Reshaping a nanobody against the RelE toxin

The target is RelE, the mRNA-degrading toxin of a Streptomyces RelBE toxin-antitoxin system: MSRYRIQYAGEAEKVRNQMPTAFRARFDAAMASTLGNDPYGHGSRPAVPGQEPTRRHATVAGAIVRYYVGGSPSLVVTAVKIIHG

The starting binder is a nanobody of 116 residues: QVQLQESGGGLVQAGGSLRLSCVASGRTSEIDPMVWFRQAPGKERKFVAAILDELTSYAESVKGRFTISRDNAKNTVHLQMNSLKPEDTAVYYCHSETEDGYYTYWGKGTQVTVSS

Predicted structure:
Amino acid sequence: MSRYRIQYAGEAEKVRNQMPTAFRARFDAAMASTLGNDPYGHGSRPAVPGQEPTRRHATVAGAIVRYYVGGSPSLVVTAVKIIHG
Amino acid sequence: QVQLQESGGGLVQAGGSLRLSCVASGRTSEIDPMVWFRQAPGKERKFVAAILDELTSYAESVKGRFTISRDNAKNTVHLQMNSLKPEDTAVYYCHSETEDGYYTYWGKGTQVTVSS
Repeated sequence: MSRYRIQYAGEAEKVRNQMPTAFRARFDAAMASTLGNDPYGHGSRPAVPGQEPTRRHATVAGAIVRYYVGGSPSLVVTAVKIIHG
Repeated sequence: QVQLQESGGGLVQAGGSLRLSCVASGRTSEIDPMVWFRQAPGKERKFVAAILDELTSYAESVKGRFTISRDNAKNTVHLQMNSLKPEDTAVYYCHSETEDGYYTYWGKGTQVTVSS
């Protein structure tokens, strides 16, 4: 179980649901093992430098992900945009 | 409104290289990712590469051969295509959208033909 719960909202939920089954499995595992344990690591960067440090971009399993980090007590990563091919 | 214009397509021998450009004009501060798609005759449009800020994503079929980049001083995105194969023959389209995805934009496309 990762430290952060991963959830999908907006267009990211639709994109994830449309992923090929094998890739979605790899993507889910990578989300849990990277951002799920350290949403500020793994090449994460703020979407706008110097603003809203919890609104992040990262690459996960080759896909670009925009997400928000919810801290204690909820500990949640909410992906809102995914760009993959 | 945003307009996207591709250029740089043409005919090239297998193993060769091409550099595509996509110039965005209009309200370009409102668009988020810049994305290349391609469409071979009779096939559906397929993702090639995307860039958002400094993050990039590539289709497996082009990884290691194609490089997407953005000119920070200009609203121009490039696709450097190396080691071209006949399978890369397609119309290449530049695509973007607003942050919320409500408005989407497509260029007219540029033809790339790779001869064996």

Residues are numbered sequentially along each chain, not by an antibody scheme. Every structure and binding effect here is a computer prediction, not a measurement.

The site lies mainly on the target's strands and adjoining loops. There, target R45, R55, R66 and K81 offer positive charge, while H57, A58, I64 and I83 offer surfaces for packing. Each trial mutates the parent sequence, meaning the best design so far, and is compared with it.

Q: What do D32Q, P33E and S57R do together?

A: The variant is expected to be a weaker binder and is dropped. It cannot be placed reliably on the target. The mutations remove the charge that pairs binder D32 with target R66, and put charged groups where binder P33 rests on target K81 and I83 and binder S57 on target I64. Any of these could be responsible.

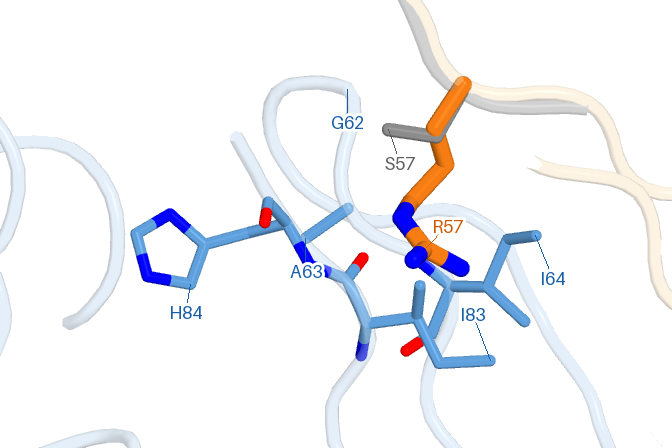
Binder S57R is overlaid on the parent's pose near target G62, I64 and H84, with the old side chain gray, the new one orange and target residues blue. These views use one predicted model apiece and draw its polar contacts as dashes; only those that persist from model to model count as bonds in the text.

Q: How does P33A fare?

A: It is computed to be favorable and joins the parent sequence. In CDR1, proline lies against target K81 and I83, whereas alanine only grazes I83. Binder D32 gains a salt bridge to target K81, and binder E97 no longer sits near the like-charged target E11. The smaller residue may let these charges settle into better positions.

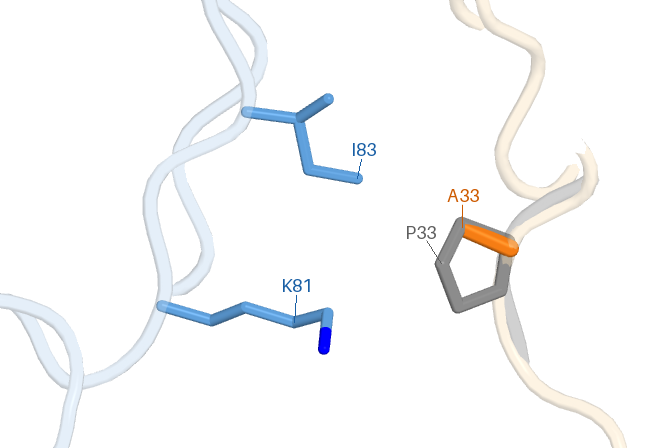
Binder P33A is shown with target K81 and I83.

Q: What comes of L52I?

A: A weaker binder is expected, so leucine stays. This CDR2 side chain keeps target I64 but trades target H57 for K81 and I83. Binder F47 also gains packing on target I83, and binder T98 a backbone hydrogen bond to target K81. Isoleucine branches closer to the backbone, and the new contacts apparently fail to make up for leucine's fit.

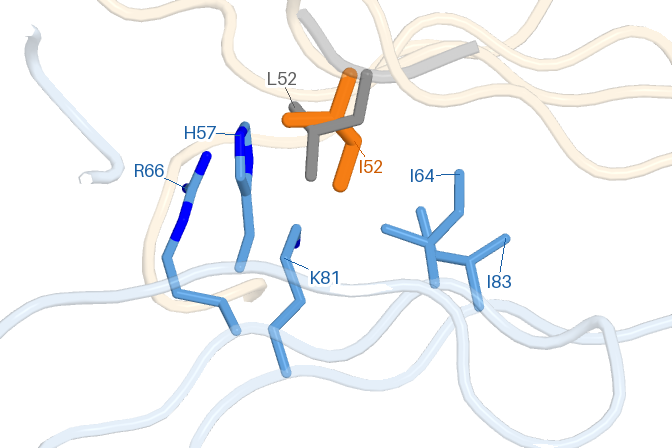
Binder L52I appears among target H57, I64, K81 and I83.

Q: And L52F?

A: This mutation is computed to be strongly unfavorable and is discarded. No dependable binding arrangement emerges. The aromatic ring may be too bulky for the space leucine fills against target H57 and I64, again suggesting that shape matters here as well as hydrophobicity.

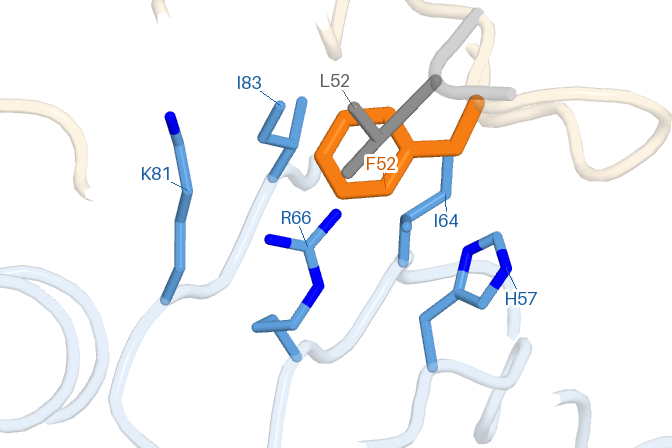
Binder L52F is shown with target H57, I64, R66 and I83.

Q: What is the effect of E99R?

A: The variant is expected to be a much weaker binder, and the parent sequence stands. Binder E99, in CDR3, forms a salt bridge with target R55. The mutant's placement is uncertain, but reversing the charge plausibly turns that attraction into repulsion.

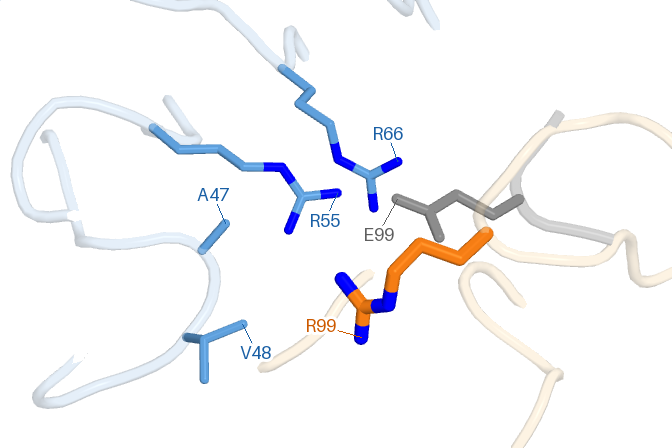
Binder E99R is drawn near target R55 and R66.

Q: How do T56L and S57Q perform as a pair?

A: They are computed to be highly unfavorable and are not kept. In the parent sequence, binder T56 brushes target T59 and I64, while binder S57 hydrogen-bonds to the target G62 backbone and rests on I64. Larger side chains may crowd this part of CDR2, though there is no trustworthy model of the complex to show it.

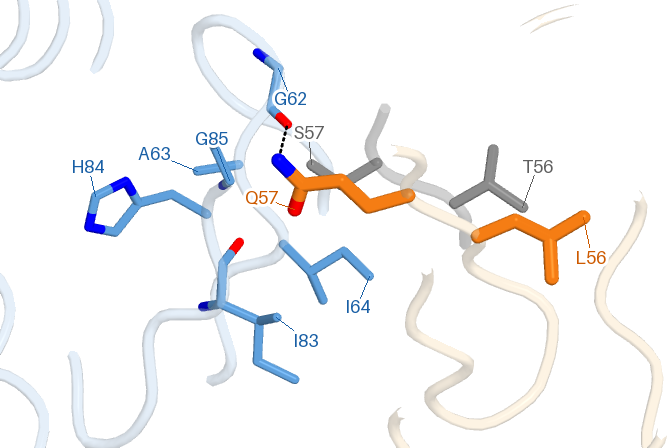
Binder S57Q and T56L appear with target G62, I64 and H84.

Q: What follows from D32S, I51P and L55N?

A: A far weaker binder is expected, so the set is dropped. No clear pose is found. Serine lacks the charge that links binder D32 to target R66 and K81, and asparagine puts a polar group where binder L55 covers target H57, A58 and I64. Binder I51 hardly meets the target, but proline could distort CDR2. These effects cannot be separated.

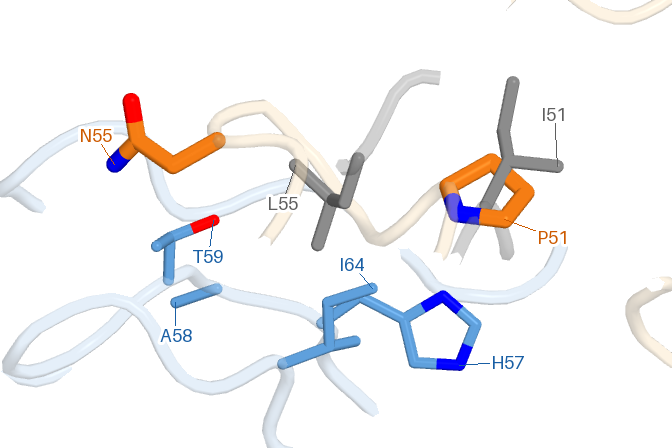
Binder L55N and I51P are overlaid on the parent's pose beside target H57, A58 and I64.

Q: What about D53A with S57A?

A: This variant is expected to be a stronger binder and becomes the parent sequence. Binder position 53 gives up its hydrogen bond to target H57 for a faint touch. Binder position 57 loses its bond to the target G62 backbone but still sits against I64. Polar groups must shed water to bind, so these bonds may not have repaid that cost. Neither mutation can be credited alone.

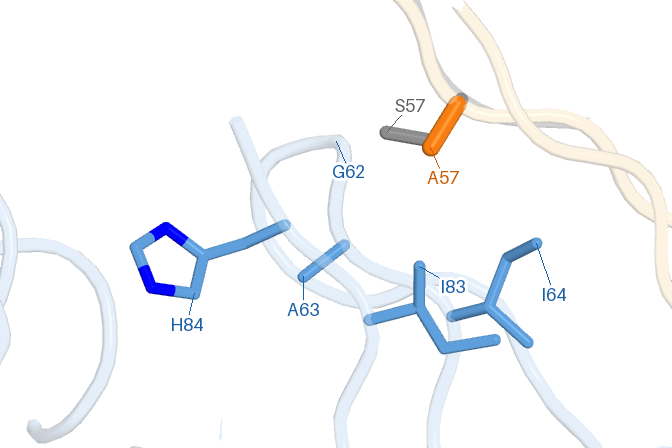
Binder S57A is shown with target G62, I64 and I83.

Q: How does the design respond to I51E and A57M?

A: The pair is computed to be very unfavorable and is left behind. The variant has no reliable placement. Methionine may overfill the spot where binder A57 meets target I64. Binder I51 has no lasting target contact, so a charge there might instead disturb the nanobody's own packing.

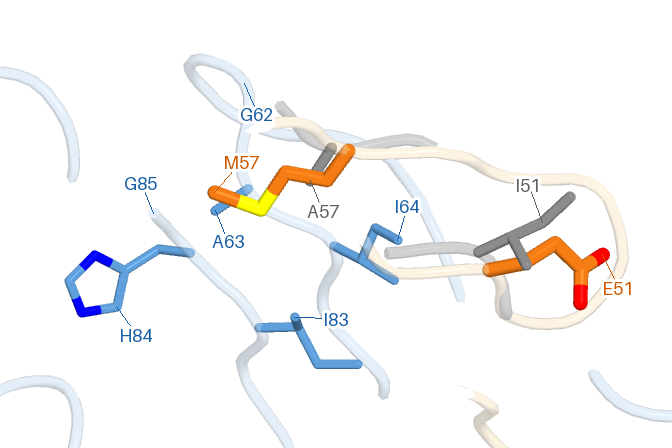
Binder A57M and I51E appear with target G62, I64 and H84.

Q: What do A59G and E97T bring?

A: They are computed to be roughly neutral, and the parent sequence is unchanged. Glycine loses a marginal contact with target G85. Threonine hydrogen-bonds to target K81, which binder E97 by now only skims. The effects may cancel, or both may be small.

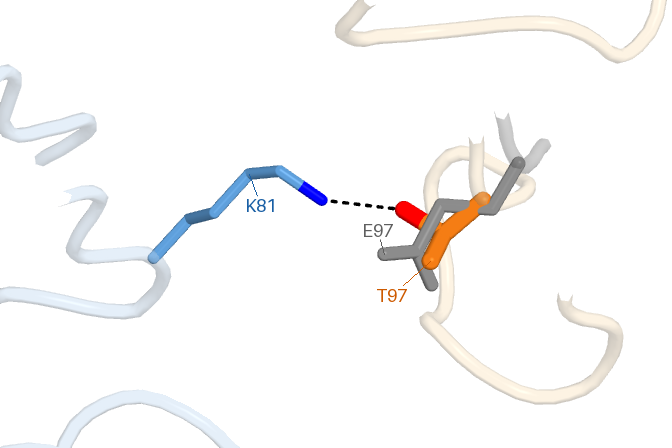
Binder E97T is drawn beside target K81.

Q: What happens with T56S?

A: Binding is expected to stay about the same, and threonine is retained. Both side chains lightly touch target T59 and I64, and serine loses only a glancing contact with target G62. Threonine's methyl group seems to contribute little.

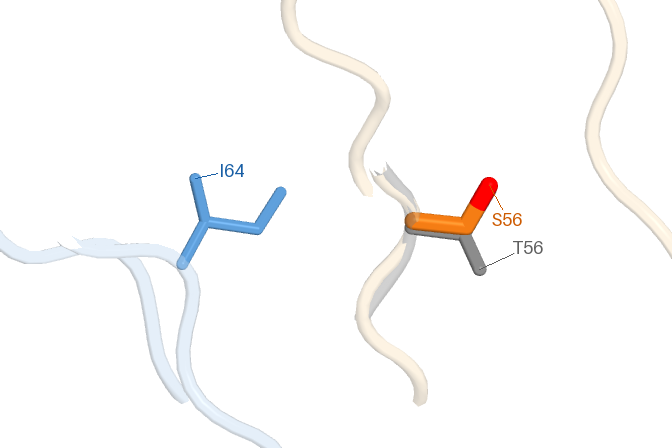
Binder T56S is shown near target I64.

Q: How do D32P, L55I and T56I turn out?

A: The result is expected to be a much weaker binder and is set aside. How it would sit on the target is unresolved. Proline removes the acid that pairs with target R66 and K81, and isoleucine may not reproduce the fit of binder L55 against target R45, H57, A58 and I64. The share owed to each mutation, including T56I, is unknown.

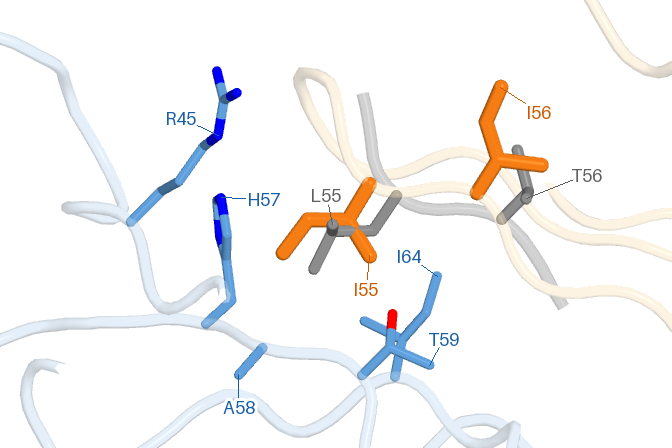
Binder L55I and T56I appear with target R45, H57, T59 and I64.

Q: What results from L52S, E54D and L55G?

A: Together they are computed to be strongly unfavorable, and none is kept. No convincing complex is predicted. Losing both leucines strips CDR2 of much of its hydrophobic cover over target H57 and I64, a likely cause. Aspartate may also be too short to preserve the salt bridge from binder E54 to target R45.

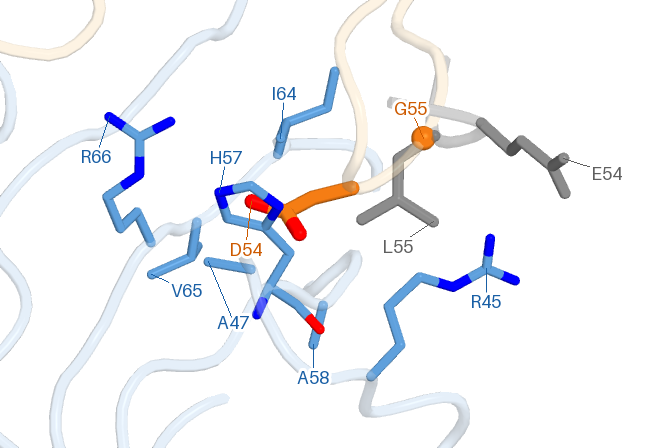
Binder L55G and E54D are overlaid on the parent's pose near target R45, H57 and I64.

Q: What does E97D do?

A: It is expected to give a stronger binder and enters the parent sequence. Glutamate at this CDR3 position makes only slight contact with target K81, whereas aspartate forms a salt bridge with it. Binder L52 also comes to rest against that lysine. Since the charge is unchanged, the shorter side chain probably positions it better.

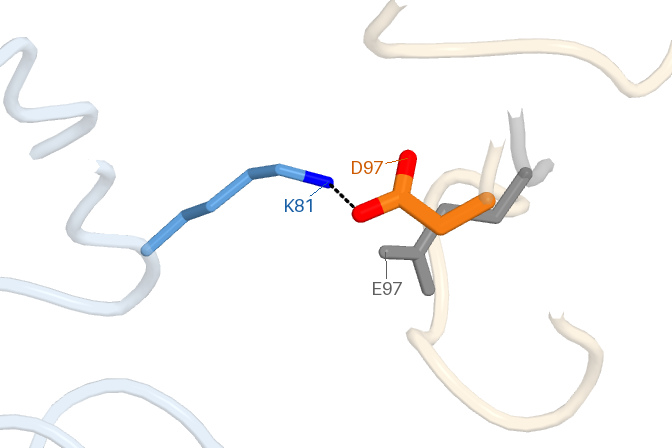
Binder E97D is shown with target K81.

Q: How does I31L compare with the parent sequence?

A: It is computed to make little difference and is not adopted in this trial. Neither residue at this CDR1 position holds a contact with the target. Elsewhere, binder F47 gains packing on target I83 while binder L52 loses it on target K81 and I83, with no evident net benefit.

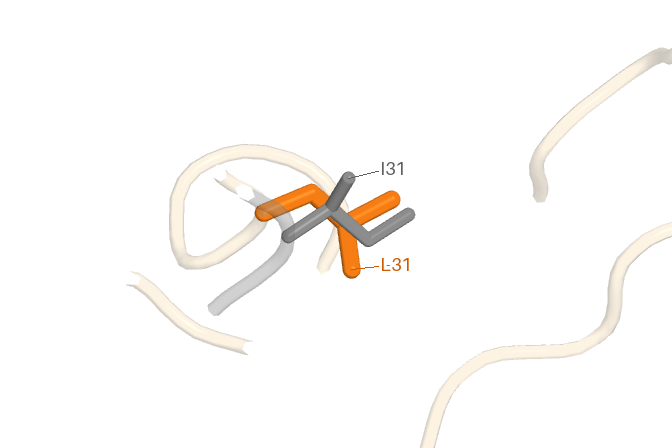
Binder I31L is shown with no target residue close enough to draw.

Q: What is the outcome of L55Y?

A: The mutation is computed to be unfavorable, so leucine remains. Tyrosine still lies against target H57, A58 and I64 and adds hydrogen bonds to the backbone of target G43, R45 and H57. However, it loses leucine's packing on target R45, and binder L52 loses its packing on target K81. The new bonds may not offset those losses and the cost of burying a hydroxyl group.

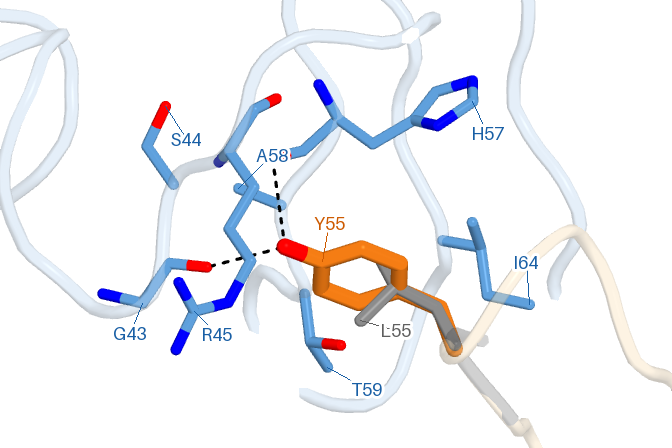
Binder L55Y appears among target G43, R45, H57, A58 and I64.

Q: And T56F with A57H?

A: A much weaker binder is expected, and both are discarded. Binder F56 only grazes target I64. The new histidine bonds to the backbone of target G62 and G85 and lies against I64 and H84. Binder F47 and E99 gain packing, but binder L52 loses target K81 and binder L55 loses target R45. The added bulk may shift CDR2, though the contacts do not fully explain so large a drop.

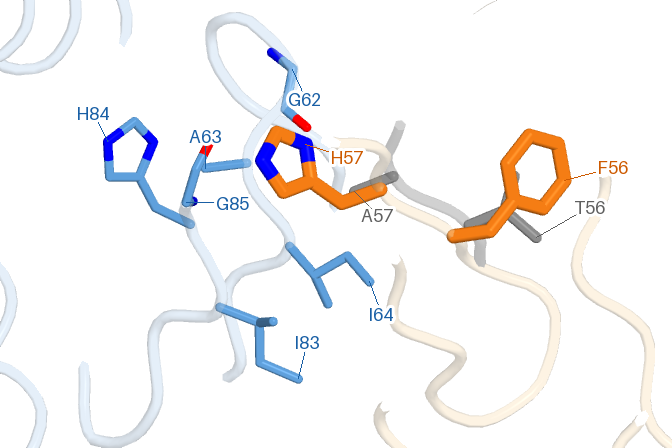
Binder A57H and T56F are drawn with target G62, I64, H84 and G85.

Q: What comes of I31L, D100G and T104Q together?

A: The combination is computed to be favorable and becomes the parent sequence. The contacts do not explain why: binder positions 31 and 104 have no stable target partner, and position 100 skims target E11 before and after. Removing an acid near E11 might ease repulsion, or glycine might relax CDR3, but D100G is not tested alone.

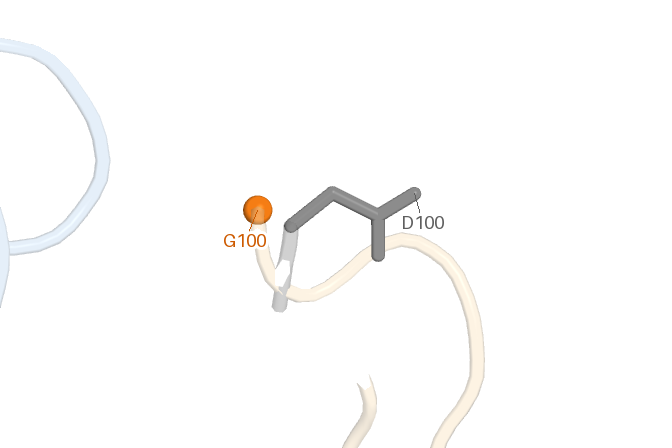
Binder D100G is shown with no target residue near enough to draw.

Q: How do D32S, L55T and D97N fare?

A: This variant is expected to be a far weaker binder, and the parent sequence holds. Its position on the target cannot be established. The mutations neutralize the acids facing target R66 and K81 and shrink the side chain covering target R45, H57, A58 and I64, so lost attraction and lost packing may both contribute.

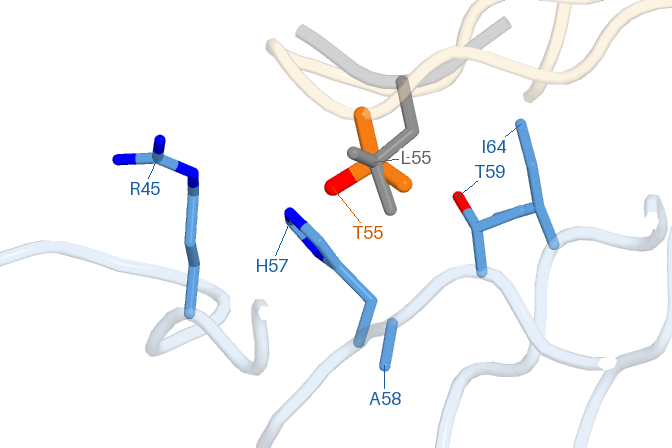
Binder L55T appears with target R45, H57, A58 and I64.

The best design overall carries I31L, P33A, D53A, S57A, E97D, D100G and T104Q: QVQLQESGGGLVQAGGSLRLSCVASGRTSELDAMVWFRQAPGKERKFVAAILAELTAYAESVKGRFTISRDNAKNTVHLQMNSLKPEDTAVYYCHSDTEGGYYQYWGKGTQVTVSS

It is expected to be a much stronger binder than the starting nanobody, although its interface is modelled with only moderate confidence.

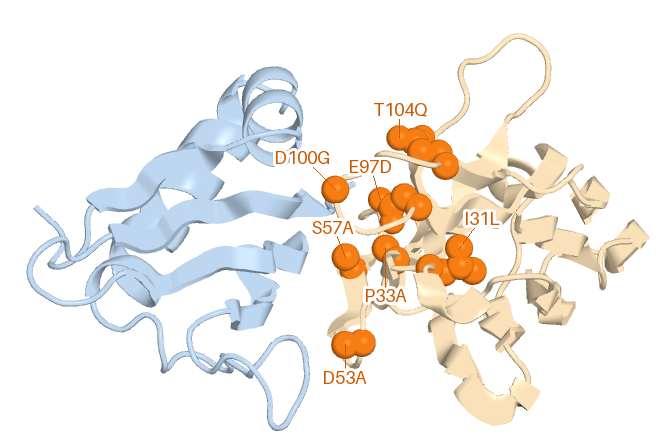
The whole final complex shows the target in pale blue and the binder in pale orange, with side chains that differ from the start as orange spheres.

For this target, the predictions favor a hydrophobic patch supported by well-placed acids. Binder D32 pairs with target R66 and K81, binder E54 with target R45, binder D97 with target K81, and binder E99 with target R55. Single mutations support aspartate over glutamate at binder position 97 and argue strongly against arginine at 99. The case for D32 and E54 rests on their contacts and on combined mutations.

For packing, the predictions favor leucine at binder positions 52 and 55, over target H57 and I64, while the binder's framework F47 lies against target I83, H84 and G85. Alanine is preferred to proline at binder position 33, and alanines at 53 and 57 are favorable as a pair. The changes to avoid are removing or reversing the paired acids, reshaping either leucine, and probably enlarging binder residue 57, although larger residues there are tried only alongside other mutations. Extra hydrogen bonds are not by themselves a sign of stronger predicted binding.